A binder for this antibiotic biosynthesis monooxygenase from Metasolibacillus has to satisfy a chemically mixed site. Aromatic and aliphatic side chains on the target's helices and strands sit near charged groups and a long, largely polar loop, so covering the nonpolar surface risks stranding a hydrogen-bonding group or a charge. All structures and binding effects here are computed, and however plausible, they remain unmeasured predictions.

Target sequence: MMYTVSNRFLVKKGMGHKIAPAFTSEKELLDFEGFHKVEVSVCTQNREHDEMNVMMYWQALENFQTWRASDSFKKLHARDAQSNGESPIISNQIVIAEIVATLSI

Starting minibinder sequence: SEEEEEYKNVLVALSVLVGDTAFYFPFYILVPKSAAGEGGGEAADYDYEKDANYLWMAKSMKAVAEILAKEQQQ

This is the structural model for those sequences.
């Protein structure tokens, strides 16, 4: 059964479409066993913020967990000392879900 | 029945400097409770810098910062 790992962001109004491409820019994901795709959707219907859903699709949850434990992206420099810059991110929620039923073409 | 969360939400804060502009990205990641430690010292001991999910998200946030910095140069 396929799984989704969704990161559901609220972002500042106008930012959803603008920053969404950043989340599909990493080709290294394509090489992992069981990775299917990542899609980003943006809802602009709310006047106060954009909603941006970064949704990963994995063939099994074990594939996702194996990827997490891997050496991927290890060279990333993750943090500066200063923490008071601007942020387009308001909040996020992560949801792991099993796909249990599908209707498609 | 397993009513308890097997994951814990951990708030991380990533700062990215692009040129002279600093960007700040607070966001949650899910950490397995087993990896977060049991018994007192738990959350402080998780090494999210060895978690590819965190690192991918951090690299994505760096790409966000580059997009935003490019627009501010106009």

The 74-residue minibinder meets the site with a helix and two strands. Each step makes a pair of changes to the baseline, the best design so far.

## Step 1: E49I and M61N

Versus the baseline, E49I with M61N is predicted to bind far worse. The binder's loop residue Glu49 has no steady contact, whereas its helical Met61 rests against target Phe9, Phe23 and Ile89. The variant cannot be placed reliably, but a short polar amide is plausibly a poor match for that nonpolar cluster. The baseline stays.

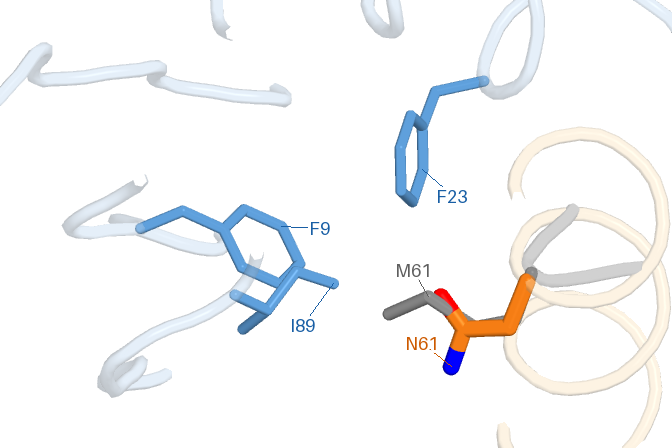
M61N beside target Phe9, Phe23 and Ile89, with the old side chain gray, the new one orange and target residues blue. Throughout, dashed lines are the polar contacts of just the one model drawn; the discussion ignores those that don't recur across predictions.

## Step 2: A22L and M61Y

If A22L and M61Y are applied, predicted binding falls sharply, so both are dropped. Binder Ala22, on the second strand, only grazes target Gly85 and Glu86. Tyrosine at 61 may be too rigid and bulky for the space methionine fills, though with no dependable pose the leucine cannot be cleared.

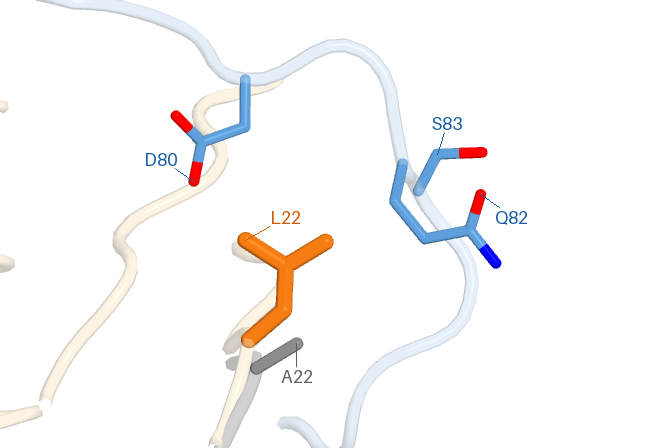
A22L laid onto the earlier design's pose, with target Asp80, Gln82 and Ser83.

## Step 3: S60F and I67T

The computed verdict on S60F with I67T is greatly reduced binding, and neither is kept. On the binder's helix, Ser60 lies against target Phe23, while Ile67 skims target Lys18, Ile19 and Ala22. The variant's placement is uncertain. A ring may not fit where serine does, and threonine may weaken the helix.

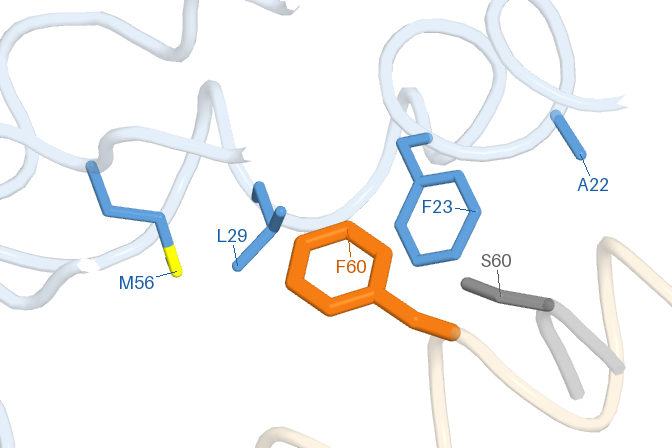
S60F with target Ala22, Phe23, Leu29 and Met56.

## Step 4: N9Q and Y28N

For the N9Q and Y28N variant, the modelled interface binds better. On the binder's first strand, Asn9 hardly reaches target Ile94; the longer Gln9 leans on it and hydrogen-bonds to its backbone. On the second strand, Asn28 keeps the main-chain bond that Tyr28 makes with target Asn92 and adds a side-chain bond to that residue's backbone. Amides seem well suited to this strand's available backbone groups, though the credit cannot be divided. Both changes enter the baseline.

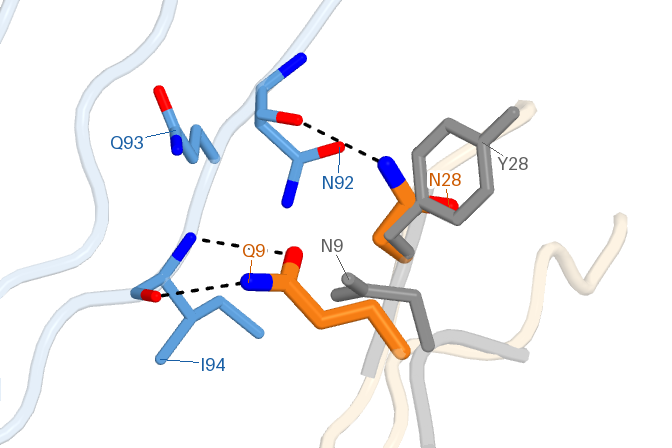
Y28N and N9Q with target Asn92, Gln93 and Ile94.

## Step 5: E2L and A22V

Variant E2L with A22V is predicted to behave much like the baseline, which stays. Binder position 2 makes no lasting contact as either residue. At binder position 22, a faint touch on target Asn84 and Gly85 becomes an equally faint one on Gln82, so the added nonpolar bulk finds little to cover.

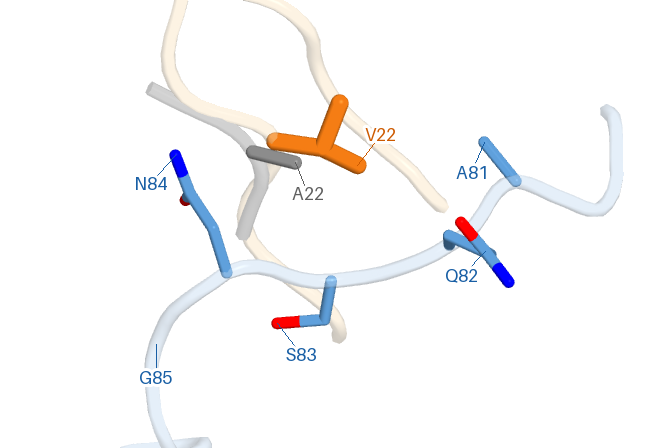
A22V beside the target stretch from Ala81 to Gly85.

## Step 6: S15P and A22V

Compared with the baseline, S15P with A22V binds worse in the prediction and is set aside. Binder Ser15 contacts target Ala81 and hydrogen-bonds to the backbone of Gln82; Pro15 lacks that bond and meets target Ala78 instead. Binder Val22 gains contacts with target Ala81 and Gly85, but binder Tyr24 loses its bond to target Ser87. Since A22V was tolerated in step 5, suspicion falls on proline, which fits strands poorly.

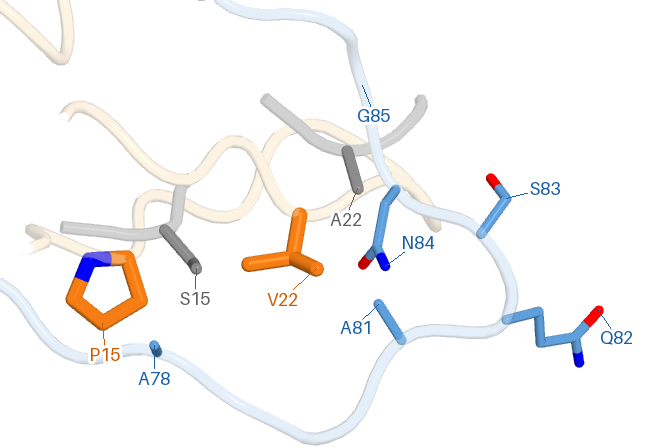
A22V and S15P with target Ala78 and Ala81 through Gly85.

## Step 7: Q9F and F25Y

With Q9F and F25Y applied, binding is expected to drop steeply, and the baseline holds. Binder Phe9 still touches target Ile94 but cannot make glutamine's hydrogen bond. Binder Tyr25 keeps phenylalanine's contact with target Pro88 and adds Ser87, while neighboring Tyr24 again loses its bond to Ser87. The missing hydrogen bonds may matter more than the added contact, though neither change is isolated.

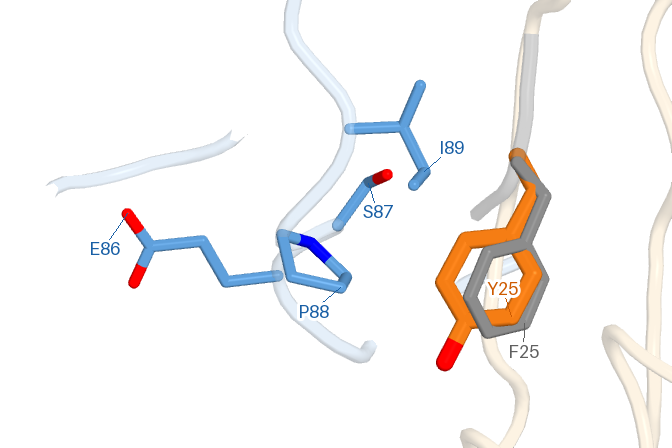
F25Y with target Glu86, Ser87, Pro88 and Ile89.

## Step 8: V31Q and W56L

The predicted verdict on V31Q with W56L is much weaker binding, so the pair is discarded. Binder position 31 only brushes target Arg68 either way. The binder's helical Trp56 reaches target Glu26, Leu29, Val38, Val54, Met56, Trp67 and Phe73, whereas leucine retains just Glu26, Trp67 and Phe73. The smaller side chain probably leaves a hydrophobic pocket underfilled.

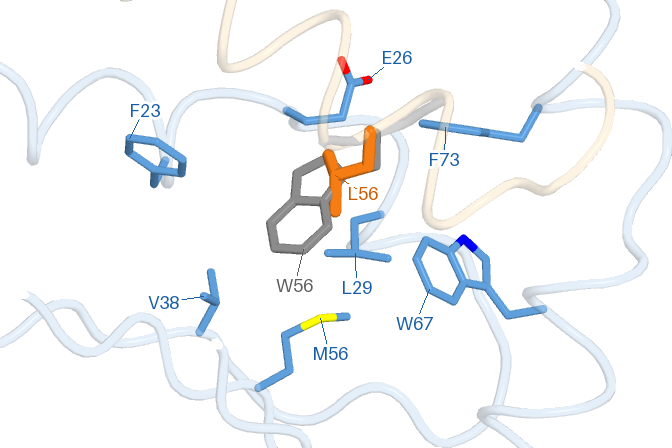
W56L among target Phe23, Glu26, Leu29, Val38, Met56, Trp67 and Phe73.

## Step 9: N28F and N53L

For the N28F and N53L variant, the interface is computed to bind worse, and it goes no further. Binder Phe28 keeps the main-chain bond to target Asn92 but forfeits the side-chain one. On the binder's helix, Leu53 contacts target Trp67 and Arg68 as Asn53 does, yet loses Phe64. Either loss could explain the decline.

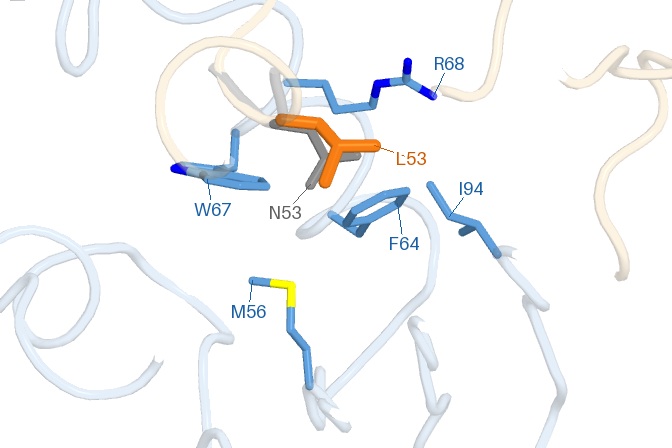
N53L with target Met56, Phe64, Trp67, Arg68 and Ile94.

## Step 10: Y7E and T21M

Variant Y7E with T21M is predicted to be an improved binder and becomes the baseline. On the binder's first strand, Tyr7 hydrogen-bonds to target Gln65 and touches Ile96; Glu7 trades these for a salt bridge with target Arg68. Binder Leu30 also gains contact with target Phe64. Binder position 21 has no steady partner before or after, so the charge pairing is the likelier cause, though it is not tested alone.

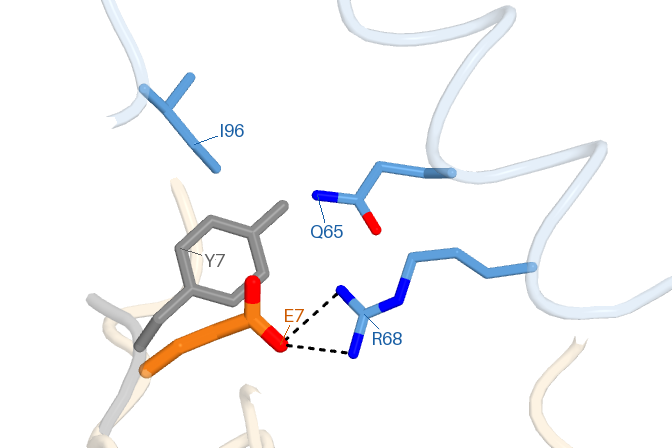
Y7E with target Gln65, Arg68 and Ile96.

## Step 11: K62R and V64I

Against the baseline, K62R with V64I is predicted to bind about equally well and is not adopted. On the binder's helix, Arg62 turns lysine's glancing contact into a hydrogen bond to the backbone of target His77, and Ile64 covers target Ile19 and Phe23 as valine does. Losses may offset the new bond: binder Met57 and Met61 give up target Phe9 and Phe23, respectively, and binder Glu49 loses a salt bridge with target Arg79.

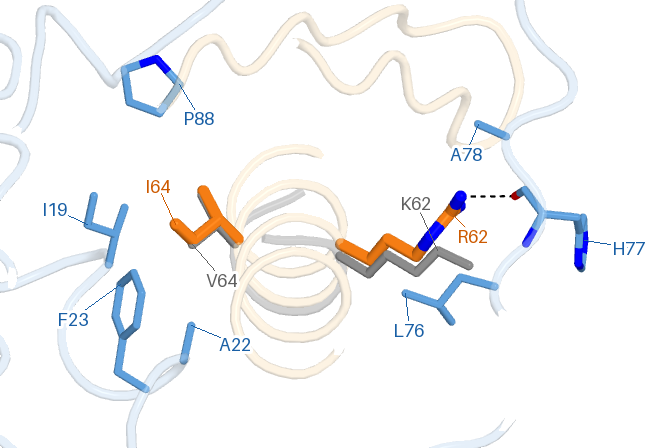
V64I and K62R with target Ile19, Phe23, Leu76, His77 and Ala78.

## Step 12: Y46R and D51K

If Y46R and D51K are made, predicted binding plunges, and the baseline remains. In the binder's loop, Tyr46 grazes target Arg68 and Asp51 forms a salt bridge with it. No trustworthy pose emerges, but removing that acid and placing positive charges near the arginine would plausibly turn attraction into repulsion.

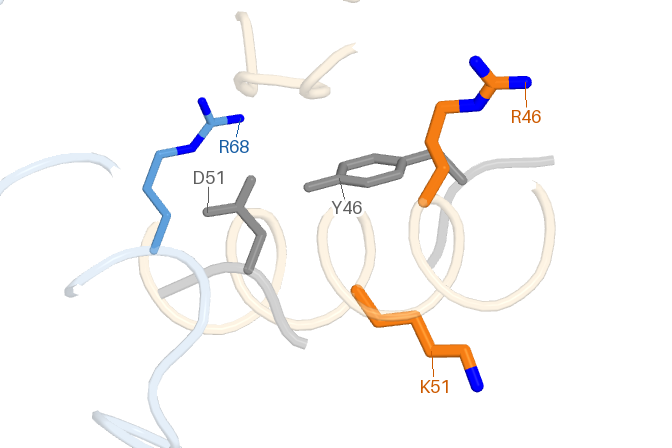
D51K and Y46R laid onto the earlier design's pose, with target Arg68.

## Step 13: E3L and L55I

The modelled verdict on E3L with L55I is sharply reduced binding, so neither carries forward. Binder Glu3 has no regular contact, while helical Leu55 nestles against target Phe73 and Leu76. Isoleucine branches closer to the backbone and may fit the helix or this patch less well. Without a reliable pose, the size of the drop is unexplained.

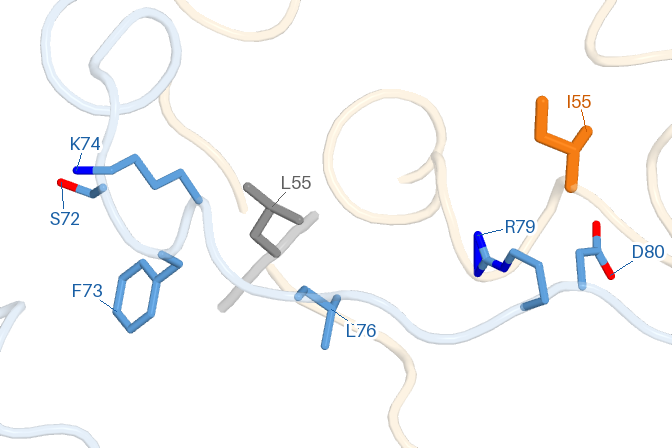
L55I laid onto the earlier design's pose, with nearby target residues including Phe73 and Leu76.

## Step 14: A22V and K62R

For the A22V and K62R variant, the predicted interface binds about the same, leaving the baseline in place. Binder Val22 stays at the fringe of target Asn84 and Gly85. Binder Arg62, like lysine, merely skims target Leu76, His77 and Ala78, so its bond in step 11 appears unreliable.

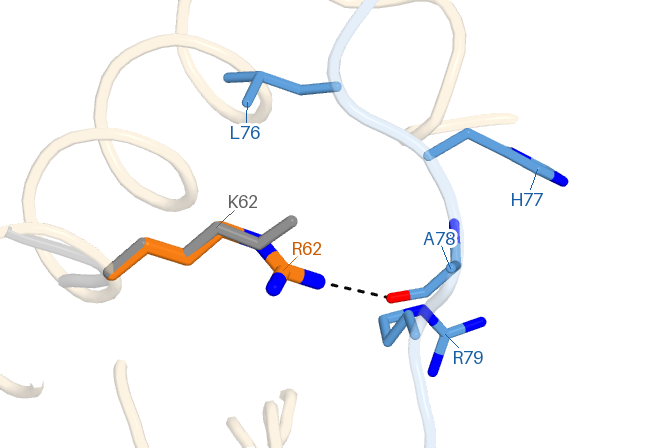
K62R with target Leu76, His77, Ala78 and Arg79.

## Step 15: E2L and A22V

Variant E2L with A22V, now on the updated baseline, is predicted to be a roughly equivalent binder and is not kept. Binder Leu2 again finds no steady partner. Binder Val22 settles against target Ala81, while binder Glu49 loses its bridge to target Arg79; these shifts may be minor or may cancel.

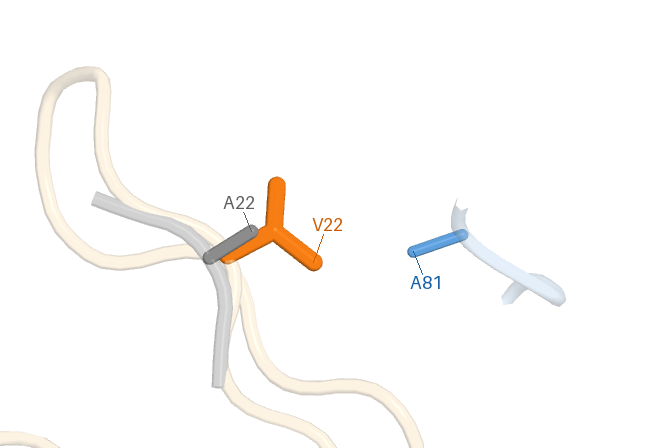
A22V with target Ala81.

## Step 16: A22V and V64I

Relative to the baseline, A22V with V64I is expected to bind about as well, so nothing is replaced. Binder Val22 has no persistent contact here. Binder Ile64 matches valine's contacts with target Ile19 and Phe23, but binder Met61 again loses Phe23, suggesting that the extra carbon only redistributes the packing.

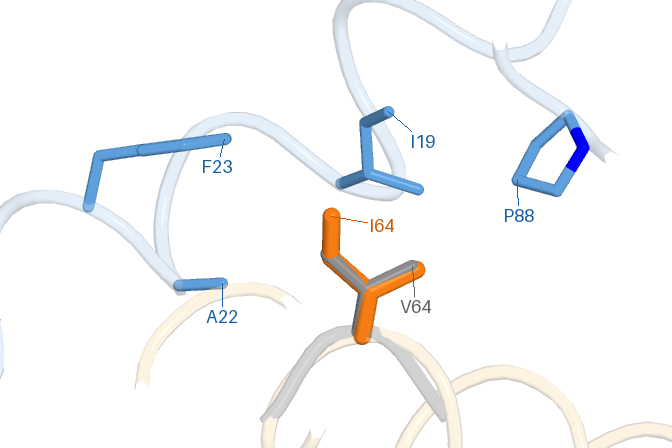
V64I with target Ile19, Ala22, Phe23 and Pro88.

## Step 17: E2L and A63K

When E2L and A63K are applied, predicted binding stays essentially flat, and the baseline stands. Binder position 2 remains unengaged. On the binder's helix, Lys63 touches target Ala22 just as alanine does, and its charge finds no partner, probably facing solvent.

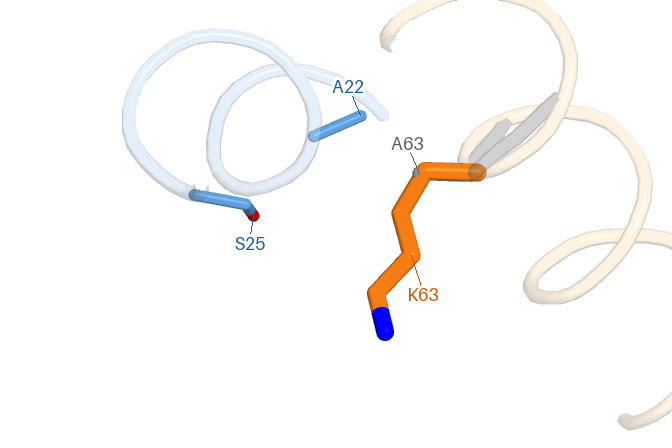
A63K with target Ala22 and Ser25.

## Step 18: Q9T and M61D

The computed verdict on Q9T with M61D is far weaker binding, and both are dropped. Binder Thr9 loses glutamine's hold on target Ile94. Binder Asp61 leaves target Phe9 and scarcely reaches Phe23 and Ile89, and the whole pose shifts. A carboxylate is probably costly among these nonpolar groups, though the shortened residue 9 may contribute.

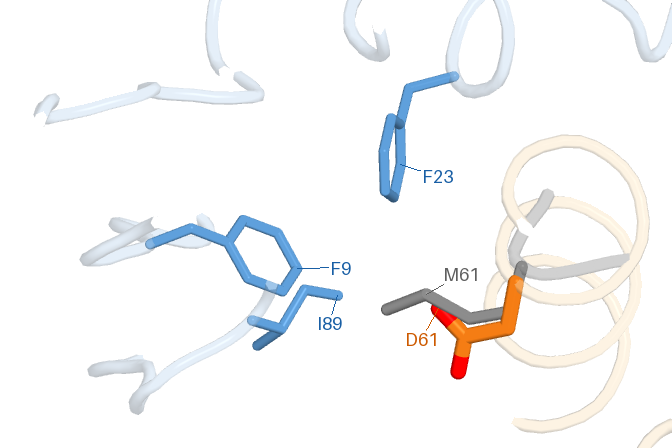
M61D with target Phe9, Phe23 and Ile89.

## The final design

The best design comes from step 10 and carries Y7E, N9Q, T21M and Y28N. It is predicted to bind far better than the start, with a confidently modelled interface.

Final sequence: SEEEEEEKQVLVALSVLVGDMAFYFPFNILVPKSAAGEGGGEAADYDYEKDANYLWMAKSMKAVAEILAKEQQQ

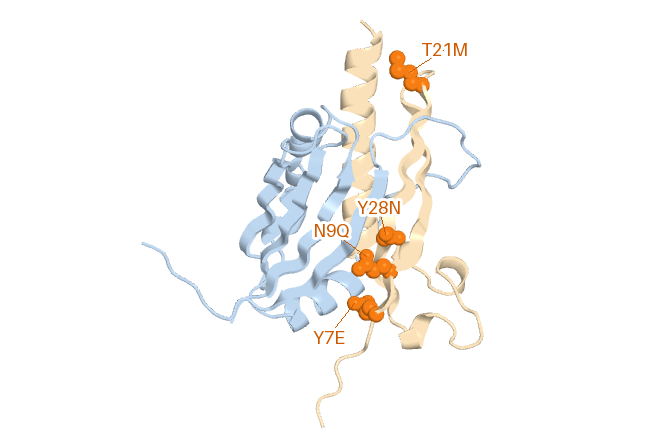
The final complex, with the target pale blue, the binder pale orange and side chains that differ from the start as orange spheres.

The predictions favor a closely fitted hydrophobic helix face. Binder Trp56 supplies a large aromatic for the pocket around target Val38, Val54 and Trp67, and Met61 a flexible nonpolar chain for target Phe9, Phe23 and Ile89. They also favor keeping binder Leu55, Asn53 and a small residue at 60, with valine or isoleucine at 64.

Around that core, the models prefer binder amides, Gln9 and Asn28, bonded to the backbone of target Ile94 and Asn92, and binder acids, Glu7 and Asp51, paired with target Arg68. The substitutions tried at binder positions 2, 62 and 63, and valine at 22, offer no predicted gain.

Because changes come in pairs, individual causes remain inferences. The predictions argue against shrinking binder Trp56, polar or bulky replacements for Met61, proline at 15, swapping the strand amides for aromatics, and positive charge near target Arg68.